# Fitting a helical minibinder to a bacterial DUF177 protein

This site on a bacterial DUF177 domain-containing protein poses an awkward chemical problem. Much of it is loop, with hydrophobic side chains scattered among many acidic groups and a few basic ones. A binder has to cover nonpolar surface while leaving the neighbouring polar groups either paired or in water. All structures and outcomes here are model predictions, plausible but not experimentally verified.

Target sequence: MLRRKKMRLELQKLNIEEGSSQSFAFEETSVGDLPGVTLLEPVTGQFVLSNLGIGYQFSGSFNVKVSQPCVRCLDSVMEDVEFDVNETYLLNGEEDPDQEGVFALESDVLDVSDVVRQNLLIEVTEFPLCKDDCRGLCPECGANLNSTVCPHQKLLEEK

Starting binder: NKFDEKLDELIEEVEKILENPPKELKEYKETKENLSEKFEGIRSEIIKTSPEEEAGKRVKKLAKKWQPVIKKFLKLELKALRKLQ

Folding the sequences together gives this model.
């Protein structure tokens, strides 16, 4: 019942004819491990899976609201993330392609949740700040220097 | 400007990595940590030494220039992760 919930597709069972495509809706409350990133709502979107004969093309668009701690003051930083995913999976026996977004198809199962998770991790802001000039916390008392002037800060600024 | 020069050097370092990428996943992790440390070092110095009314602009400019570059590295790492696992 509760386990969740990875969207996994058995490609041959989809029975998509060569040259044809099938559309899917995506809505997941979890896509797997997201170190440092909290989902504030389900990841939603849609994608198209196309049978190329020599492999499959995945093309989709996704949305999610996330939060991460500010790297300097630890306040929550919320971000609306919209991203596209375009990936090609080539059947066994193909030479290993070095092109971006092109991969060997390792099994008949496509783990869509994991594809979305990996691309979300690329698209979130690296080292988020609550604001561009965040001053962080006072090392002596822990005061948030963005909203508070503490005695330690004045002593440190005398230079 | 000193910060622009430091960022340009870091960007050039990433471009060299993209041309001759690491061969093992451990090296990708170490490289990512090193690049992240260098970027945060530049950003912290901007915040520490800039006038209060200028720090935000400088950090925003730095981040806007850095983001597309580090994203290329992250995509390269993804390809390596799926290939080398």
């Amino acid at each position: 019942m509760l386990r969740r919930k990875k969207m996994r597709l058995e490609l041959q069972k989809l029975n998509i004819e060569e040259g044809s495509s099938q559309s899917f809706a995506f809505e997941e409350t979890s896509v797997g491990d997201l170190p440092g990133v909290t989902l504030l709502e389900p990841v939603t979107g849609q994608f198209v899976l196309s049978n190329l004969g020599i492999g499959y093309q995945f093309s989709g668009s996704f949305n999610v609201k996330v939060s991460q701690p500010c790297v300097r003051c630890l306040d929550s930083v919320m971000e609306d993330v919209e991203f596209d995913v375009n990936e090609t999976y080539l059947l066994n026996g193909e030479e290993d392609p070095d092109q971006e977004g092109v991969f060997a198809l390792e099994s008949d199962v496509l783990d869509v949740s994991d594809v979305v998770r990996q691309n979300l991790l690329i698209e979130v802001t690296e080292f988020p700040l609550c604001k561009d000039d965040c001053r962080g916390l006072c090392p002596e008392c822990g005061a948030n220097l963005n909203s508070t002037v503490c005695p330690h800060q004045k002593l440190l600024e005398e230079k | 400007n000193k910060f622009d020069e430091k960022l340009d050097e870091l960007i050039e370092e990433v471009e060299k990595i993209l041309e001759n990428p690491p061969k093992e996943l451990k090296e990708y992790k170490e490289t990512k940590e090193n690049l992240s440390e260098k970027f945060e070092g530049i950003r912290s110095e901007i915040i520490k030494t800039s006038p209060e009314e200028e720090a935000g602009k400088r950090v925003k400019k730095l981040a806007k220039k850095w983001q597309p570059v580090i994203k290329k590295f992250l995509k390269l790492e993804l390809k390596a992760l799926r290939k080398l696992q």

Each mutant is built from and compared with the parent, meaning the best design so far.

## 1. R82N

Binder Arg82, on helix 3, forms a salt bridge with target Glu87, lies against target Phe103 and hydrogen-bonds to target Gln118. Replacing it is predicted to be very damaging. The model finds no reliable placement for the mutant, plausibly because asparagine lacks both the reach and the charge for those interactions.

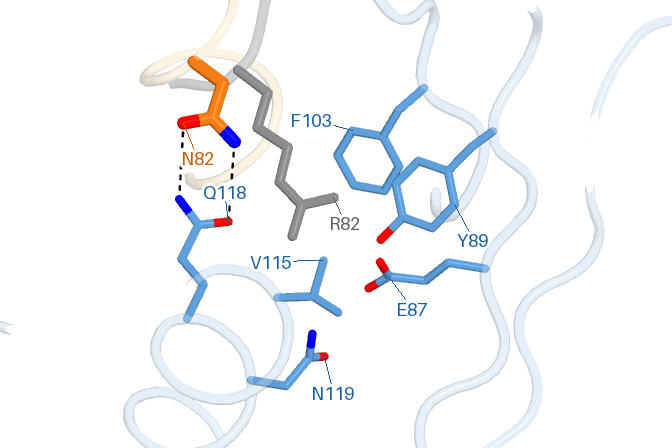
R82N, with the old side chain gray, the new one orange, and target residues including Glu87, Phe103 and Gln118 blue. Here and below, any dashes link polar atoms that lie close in one sampled model; some don't hold up in repeat predictions, and the text doesn't count them.

## 2. K71N+K79R

On helix 3, binder Lys71 touches target Ile122 and pairs with target Glu123. Binder Lys79 hydrogen-bonds to the target backbone at Pro97, Gln99 and Val102. Predicted affinity decreases sharply, and the binding mode becomes uncertain. A lost salt bridge or a poorly fitting guanidinium could be responsible, but the two cannot be separated.

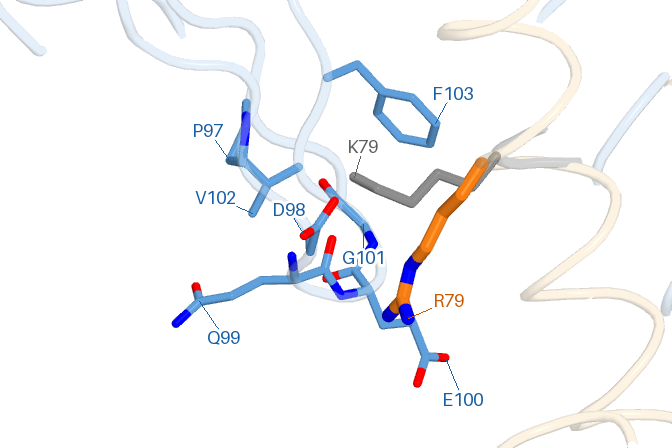
K79R overlaid on the parent's pose, beside target Pro97 through Phe103.

## 3. E52D+L78S

Both positions are on helix 3: binder Glu52 grazes target Asp133 and Arg135, while binder Leu78 rests on target Gln118 and Ile122. The predicted effect is strongly negative, with no dependable complex to inspect. Losing leucine's nonpolar bulk is a reasonable suspect, though the shorter acid may contribute.

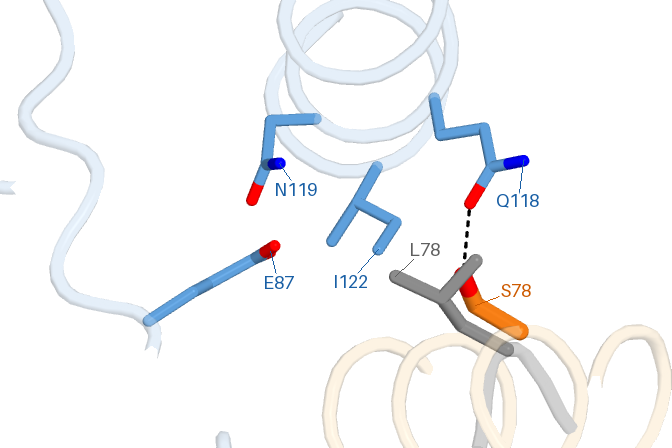
L78S near target Glu87, Gln118, Asn119 and Ile122.

## 4. S44E

Binder Ser44, on helix 2, hydrogen-bonds to target Arg72. Glutamate is predicted to be tolerated, with no real gain, so the parent stays. A salt bridge replaces the hydrogen bond, while binder Lys60 loses contact with target Asp132. The cost of desolvating the charges may cancel their attraction.

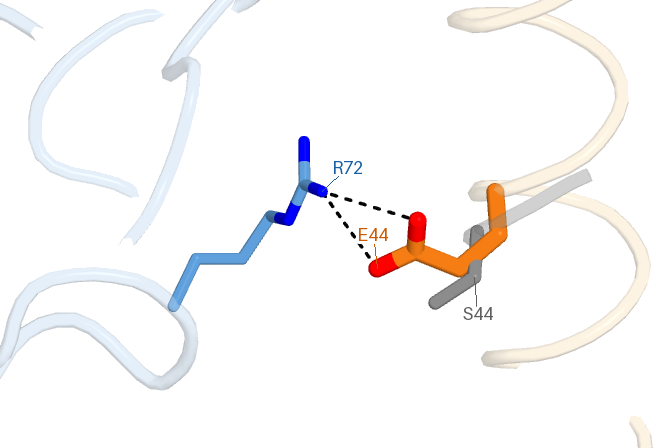
S44E beside target Arg72.

## 5. R43A+G56K

Binder Arg43, on helix 2, hydrogen-bonds to the backbone of target Phe127 and touches target Leu129. Binder Gly56, on helix 3, hardly reaches target Asp132 and Asp133. Together the substitutions are predicted to be severely damaging. No convincing arrangement emerges, perhaps because alanine gives up the hydrogen bond, or because lysine crowds the target loop.

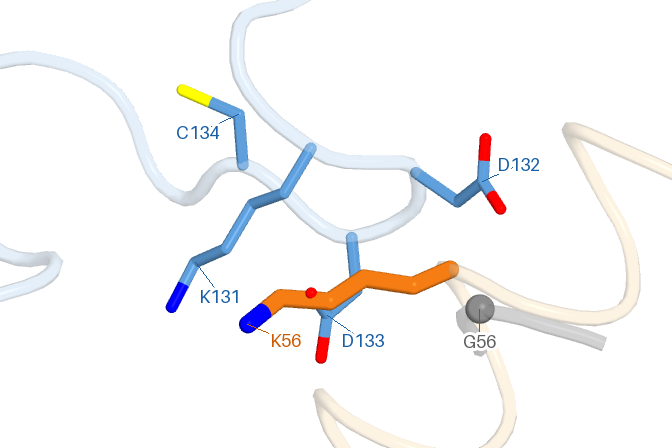
G56K superimposed on the parent's pose, with target Lys131 through Cys134.

## 6. F39M+G56S

Binder Phe39, on helix 2, sits against target Phe127, and binder Gly56 has only its marginal contact with target Asp132 and Asp133. Predicted affinity increases, and this mutant becomes the parent.

Met39 keeps the contact with target Phe127. Ser56 touches target Asp133 and Cys134, and hydrogen-bonds to target Arg72 and the Cys134 backbone. Nearby, binder Lys57 gains a main-chain hydrogen bond with target Asp132, although binder Arg43 and Leu78 lose some packing. A small hydroxyl probably helps secure this loop, but methionine may share the credit.

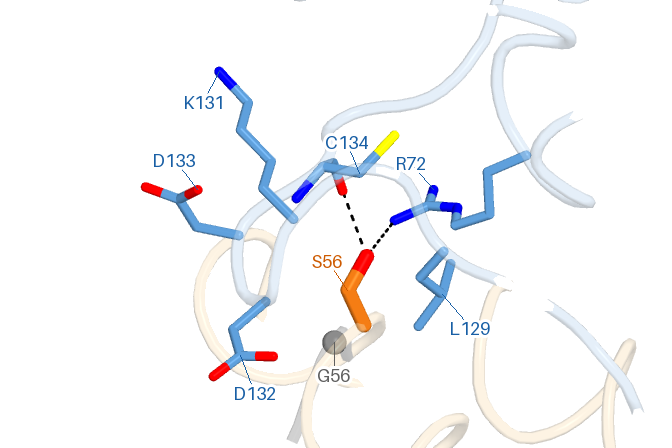
G56S near target Arg72, Asp133 and Cys134, with the old binder laid onto the new pose.

## 7. W66E

Binder Trp66, midway along helix 3, lies against target Glu126 and Phe127. Here the predicted effect is very negative. The model cannot place the mutant confidently; presumably a carboxylate is a poor replacement for an indole beside an aromatic ring and another acid.

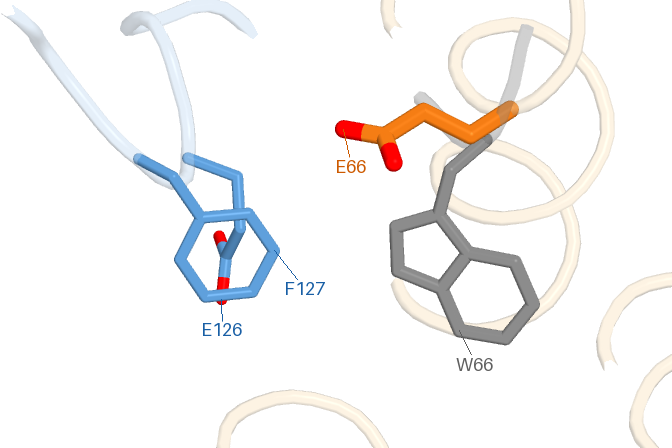
W66E next to target Glu126 and Phe127.

## 8. E52K

In this parent, binder Glu52 forms a salt bridge with target Arg135. Reversing its charge leaves predicted affinity essentially unchanged, and the substitution is not kept. Lysine merely brushes target Arg72, Cys134, Arg135 and Leu145, suggesting that the original ion pair contributes little.

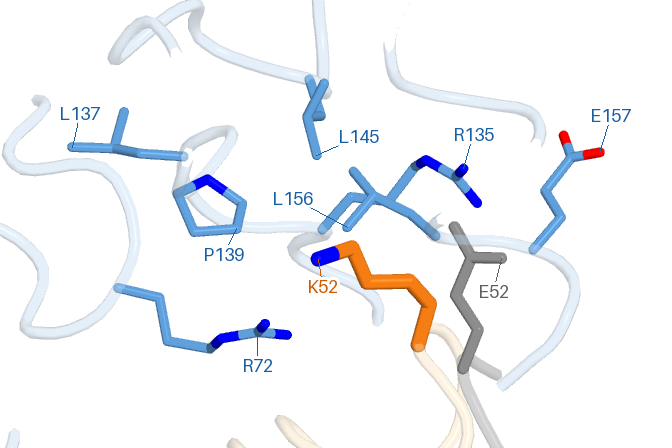
E52K with target residues including Arg72, Arg135 and Leu145.

## 9. K71Y+L78H

Binder Lys71 contacts target Ile122 and pairs with target Glu123, while binder Leu78 touches target Gln118. Predicted affinity decreases steeply, leaving no trustworthy bound structure. The rings may fit poorly against the target helix, and tyrosine cannot preserve the salt bridge, but neither substitution is tested alone.

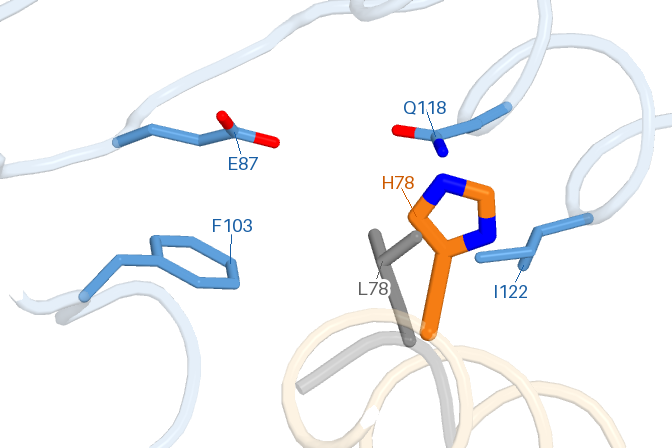
L78H placed on the parent's pose, among target Glu87, Phe103, Gln118 and Ile122.

## 10. V59I

Binder Val59, on helix 3, contacts target Leu129. Isoleucine is predicted to be highly advantageous and is carried forward into the new parent.

Ile59 reaches target Arg72 as well as Leu129. Binder Leu62 now meets target Phe127, and binder Ile70 replaces Trp66 against target Glu126, while binder Ser56 leaves target Asp133. The extra methylene probably fills spare space and lets the helix settle more snugly along the loop.

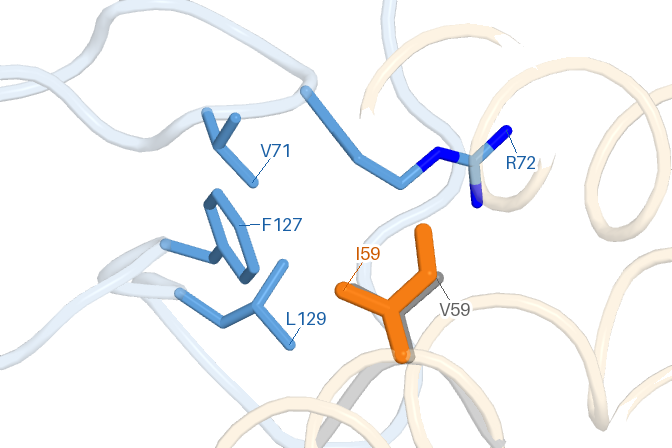
V59I among target Val71, Arg72, Phe127 and Leu129.

## 11. A55K

Binder Ala55, early in helix 3, only skims target Arg72. With lysine, the predicted effect is negative. Lys55 lies against that arginine, bringing positive charges together, and binder Lys57 loses its main-chain bond to target Asp132. Repulsion and a disturbed loop fit likely outweigh a new salt bridge between binder Glu52 and target Arg72.

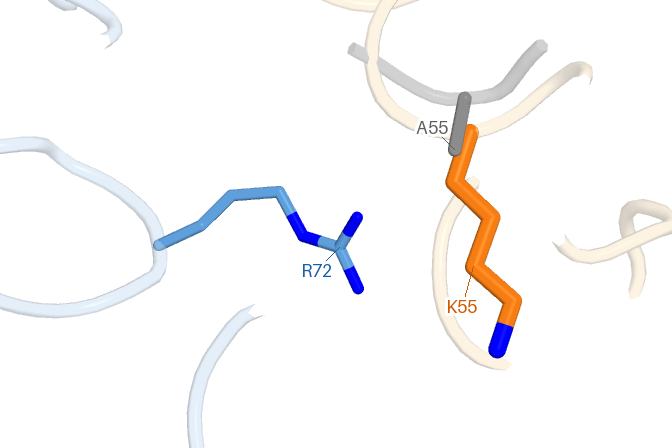
A55K beside target Arg72.

## 12. Q67R

Binder Gln67, on helix 3, hydrogen-bonds to the target backbone at Val124 and Glu126 and rests against target Thr125 and Glu126. The substitution is predicted to be damaging. Arginine bonds instead to the backbone of target Glu123 and Val124, and binder Ile70 loses target Glu126. Glutamine's amide can both donate and accept hydrogen bonds, which may suit this stretch better than a longer donor.

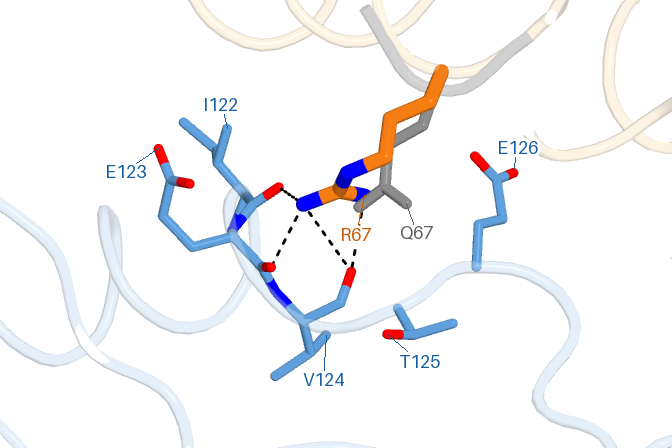
Q67R along target Ile122 through Glu126.

## 13. I59V+R82K

Binder Ile59 contacts target Arg72 and Leu129, and binder Arg82 engages target Glu87, Phe103 and Gln118. Predicted affinity decreases greatly. Val59 only grazes target Val71 and Phe127. Lys82 retains the salt bridge and ring contact but loses the hydrogen bond to target Gln118. Undoing V59I could explain much of the drop, so lysine's own cost is unclear.

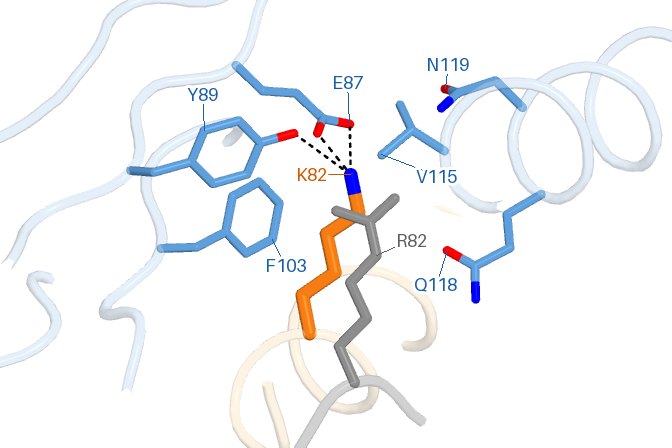
R82K with target residues including Glu87, Phe103 and Gln118.

## 14. W66E

This substitution returns in the Ile59 parent, where binder Trp66 rests on target Phe127. It is again predicted to be very damaging. Glu66 makes no persistent target contact, and binder Gln67 loses its backbone hydrogen bonds to the target. The indole may therefore both cover the target's ring and help position its neighbour.

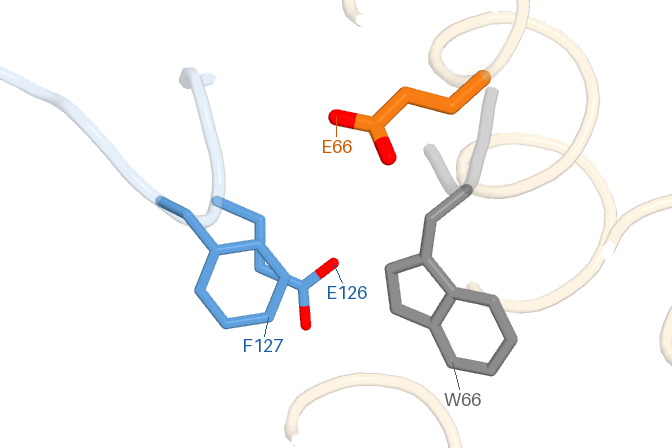
W66E with target Glu126 and Phe127.

## 15. K75L

Binder Lys75, on helix 3, forms a salt bridge with target Glu100 and lies against target Ile122. Leucine has a strongly negative predicted effect. The binder adopts a different pose, with Leu75 just brushing target Gly36. Lysine's charged tip probably helps set the binding register in a way that hydrocarbon alone cannot.

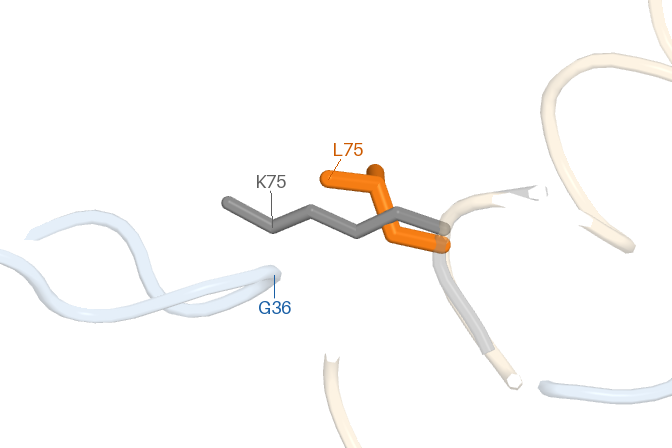
K75L and target Gly36, with the old binder overlaid on the new pose.

## 16. K64E+W66E

On helix 3, binder Lys64 has no lasting target contact, while binder Trp66 touches target Phe127. Predicted affinity decreases, though less than with W66E alone. Glu66 sits close to target Glu126, a likely repulsion, and binder Ile59 and Gln67 both lose contacts. Glu64 remains unengaged, so the contacts do not explain the milder loss.

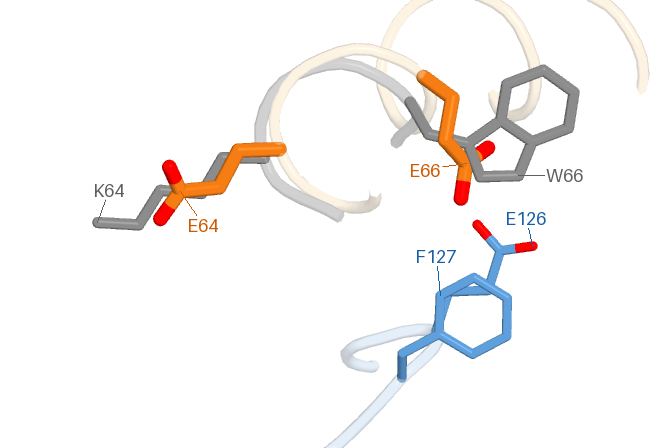
K64E+W66E with target Glu126 and Phe127.

## 17. L62N

Binder Leu62, on helix 3, leans on target Phe127. Asparagine is predicted to be damaging. It keeps no stable target contact, and binder Gln67 and Ile70 stop packing against target Glu126. A small polar amide is probably a poorer partner for the ring than leucine.

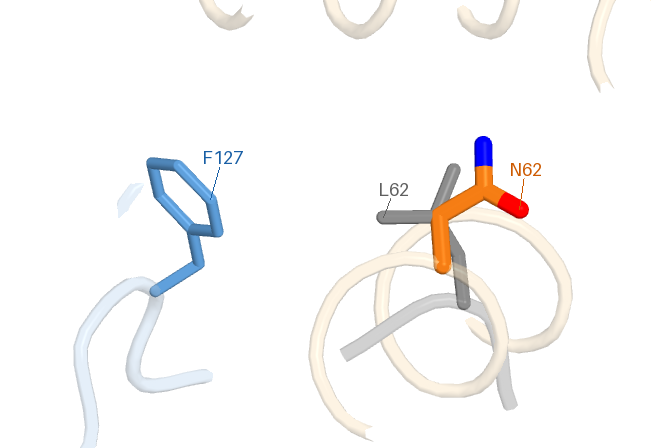
L62N beside target Phe127.

## 18. E5K

Binder Glu5, on helix 1, makes no sustained contact with the target. The predicted effect is neutral, and the parent is retained. Lys5 is also unengaged, which likely explains the tolerance; a salt bridge appearing between binder Lys83 and target Asp96 brings no evident benefit.

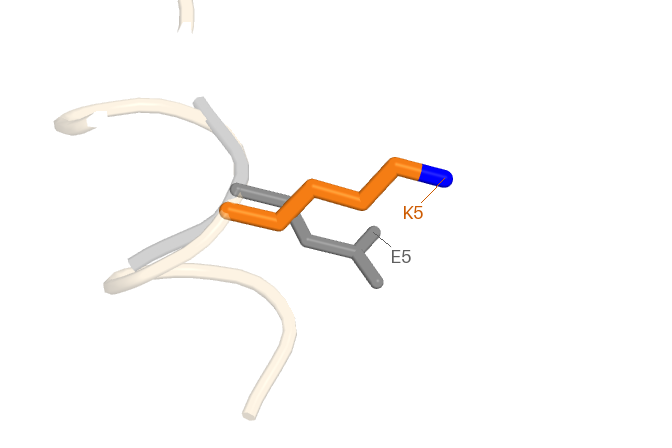
E5K, with no target residue close enough to draw.

## What this target wants from a binder

The best design is mutant 10, carrying F39M+G56S+V59I. Its predicted affinity is far higher than the starting binder's, and its interface is modelled with confidence.

Final sequence: NKFDEKLDELIEEVEKILENPPKELKEYKETKENLSEKMEGIRSEIIKTSPEEEASKRIKKLAKKWQPVIKKFLKLELKALRKLQ

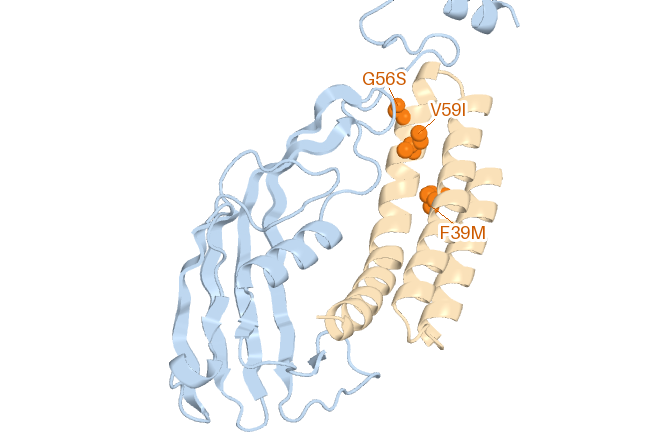
The final complex, with the target pale blue, the binder pale orange, and side chains that differ from the start as orange spheres.

The predictions favor an interface carried mainly by helix 3. Near its start, they favor isoleucine at binder position 59 against target Arg72 and Leu129, and a small hydrogen-bonding serine at 56, at least alongside Met39. Target Phe127 is best surrounded by nonpolar groups, particularly binder Leu62 and Trp66, while binder Gln67 supplies an amide for the adjacent target backbone.

Farther along, the predictions favor long, positively charged side chains that also pack: binder Lys75 for target Glu100, and binder Arg82 for target Glu87 and Phe103. Binder Lys71, Leu78 and Lys79 look worth keeping too, though that evidence comes only from paired substitutions.

Binder positions 5, 44 and 52 accept the charge changes tried. The predictions argue against lysine at 55 beside target Arg72, arginine at 67, polar replacements at 62 or 66, and removing the charge at 75 or 82.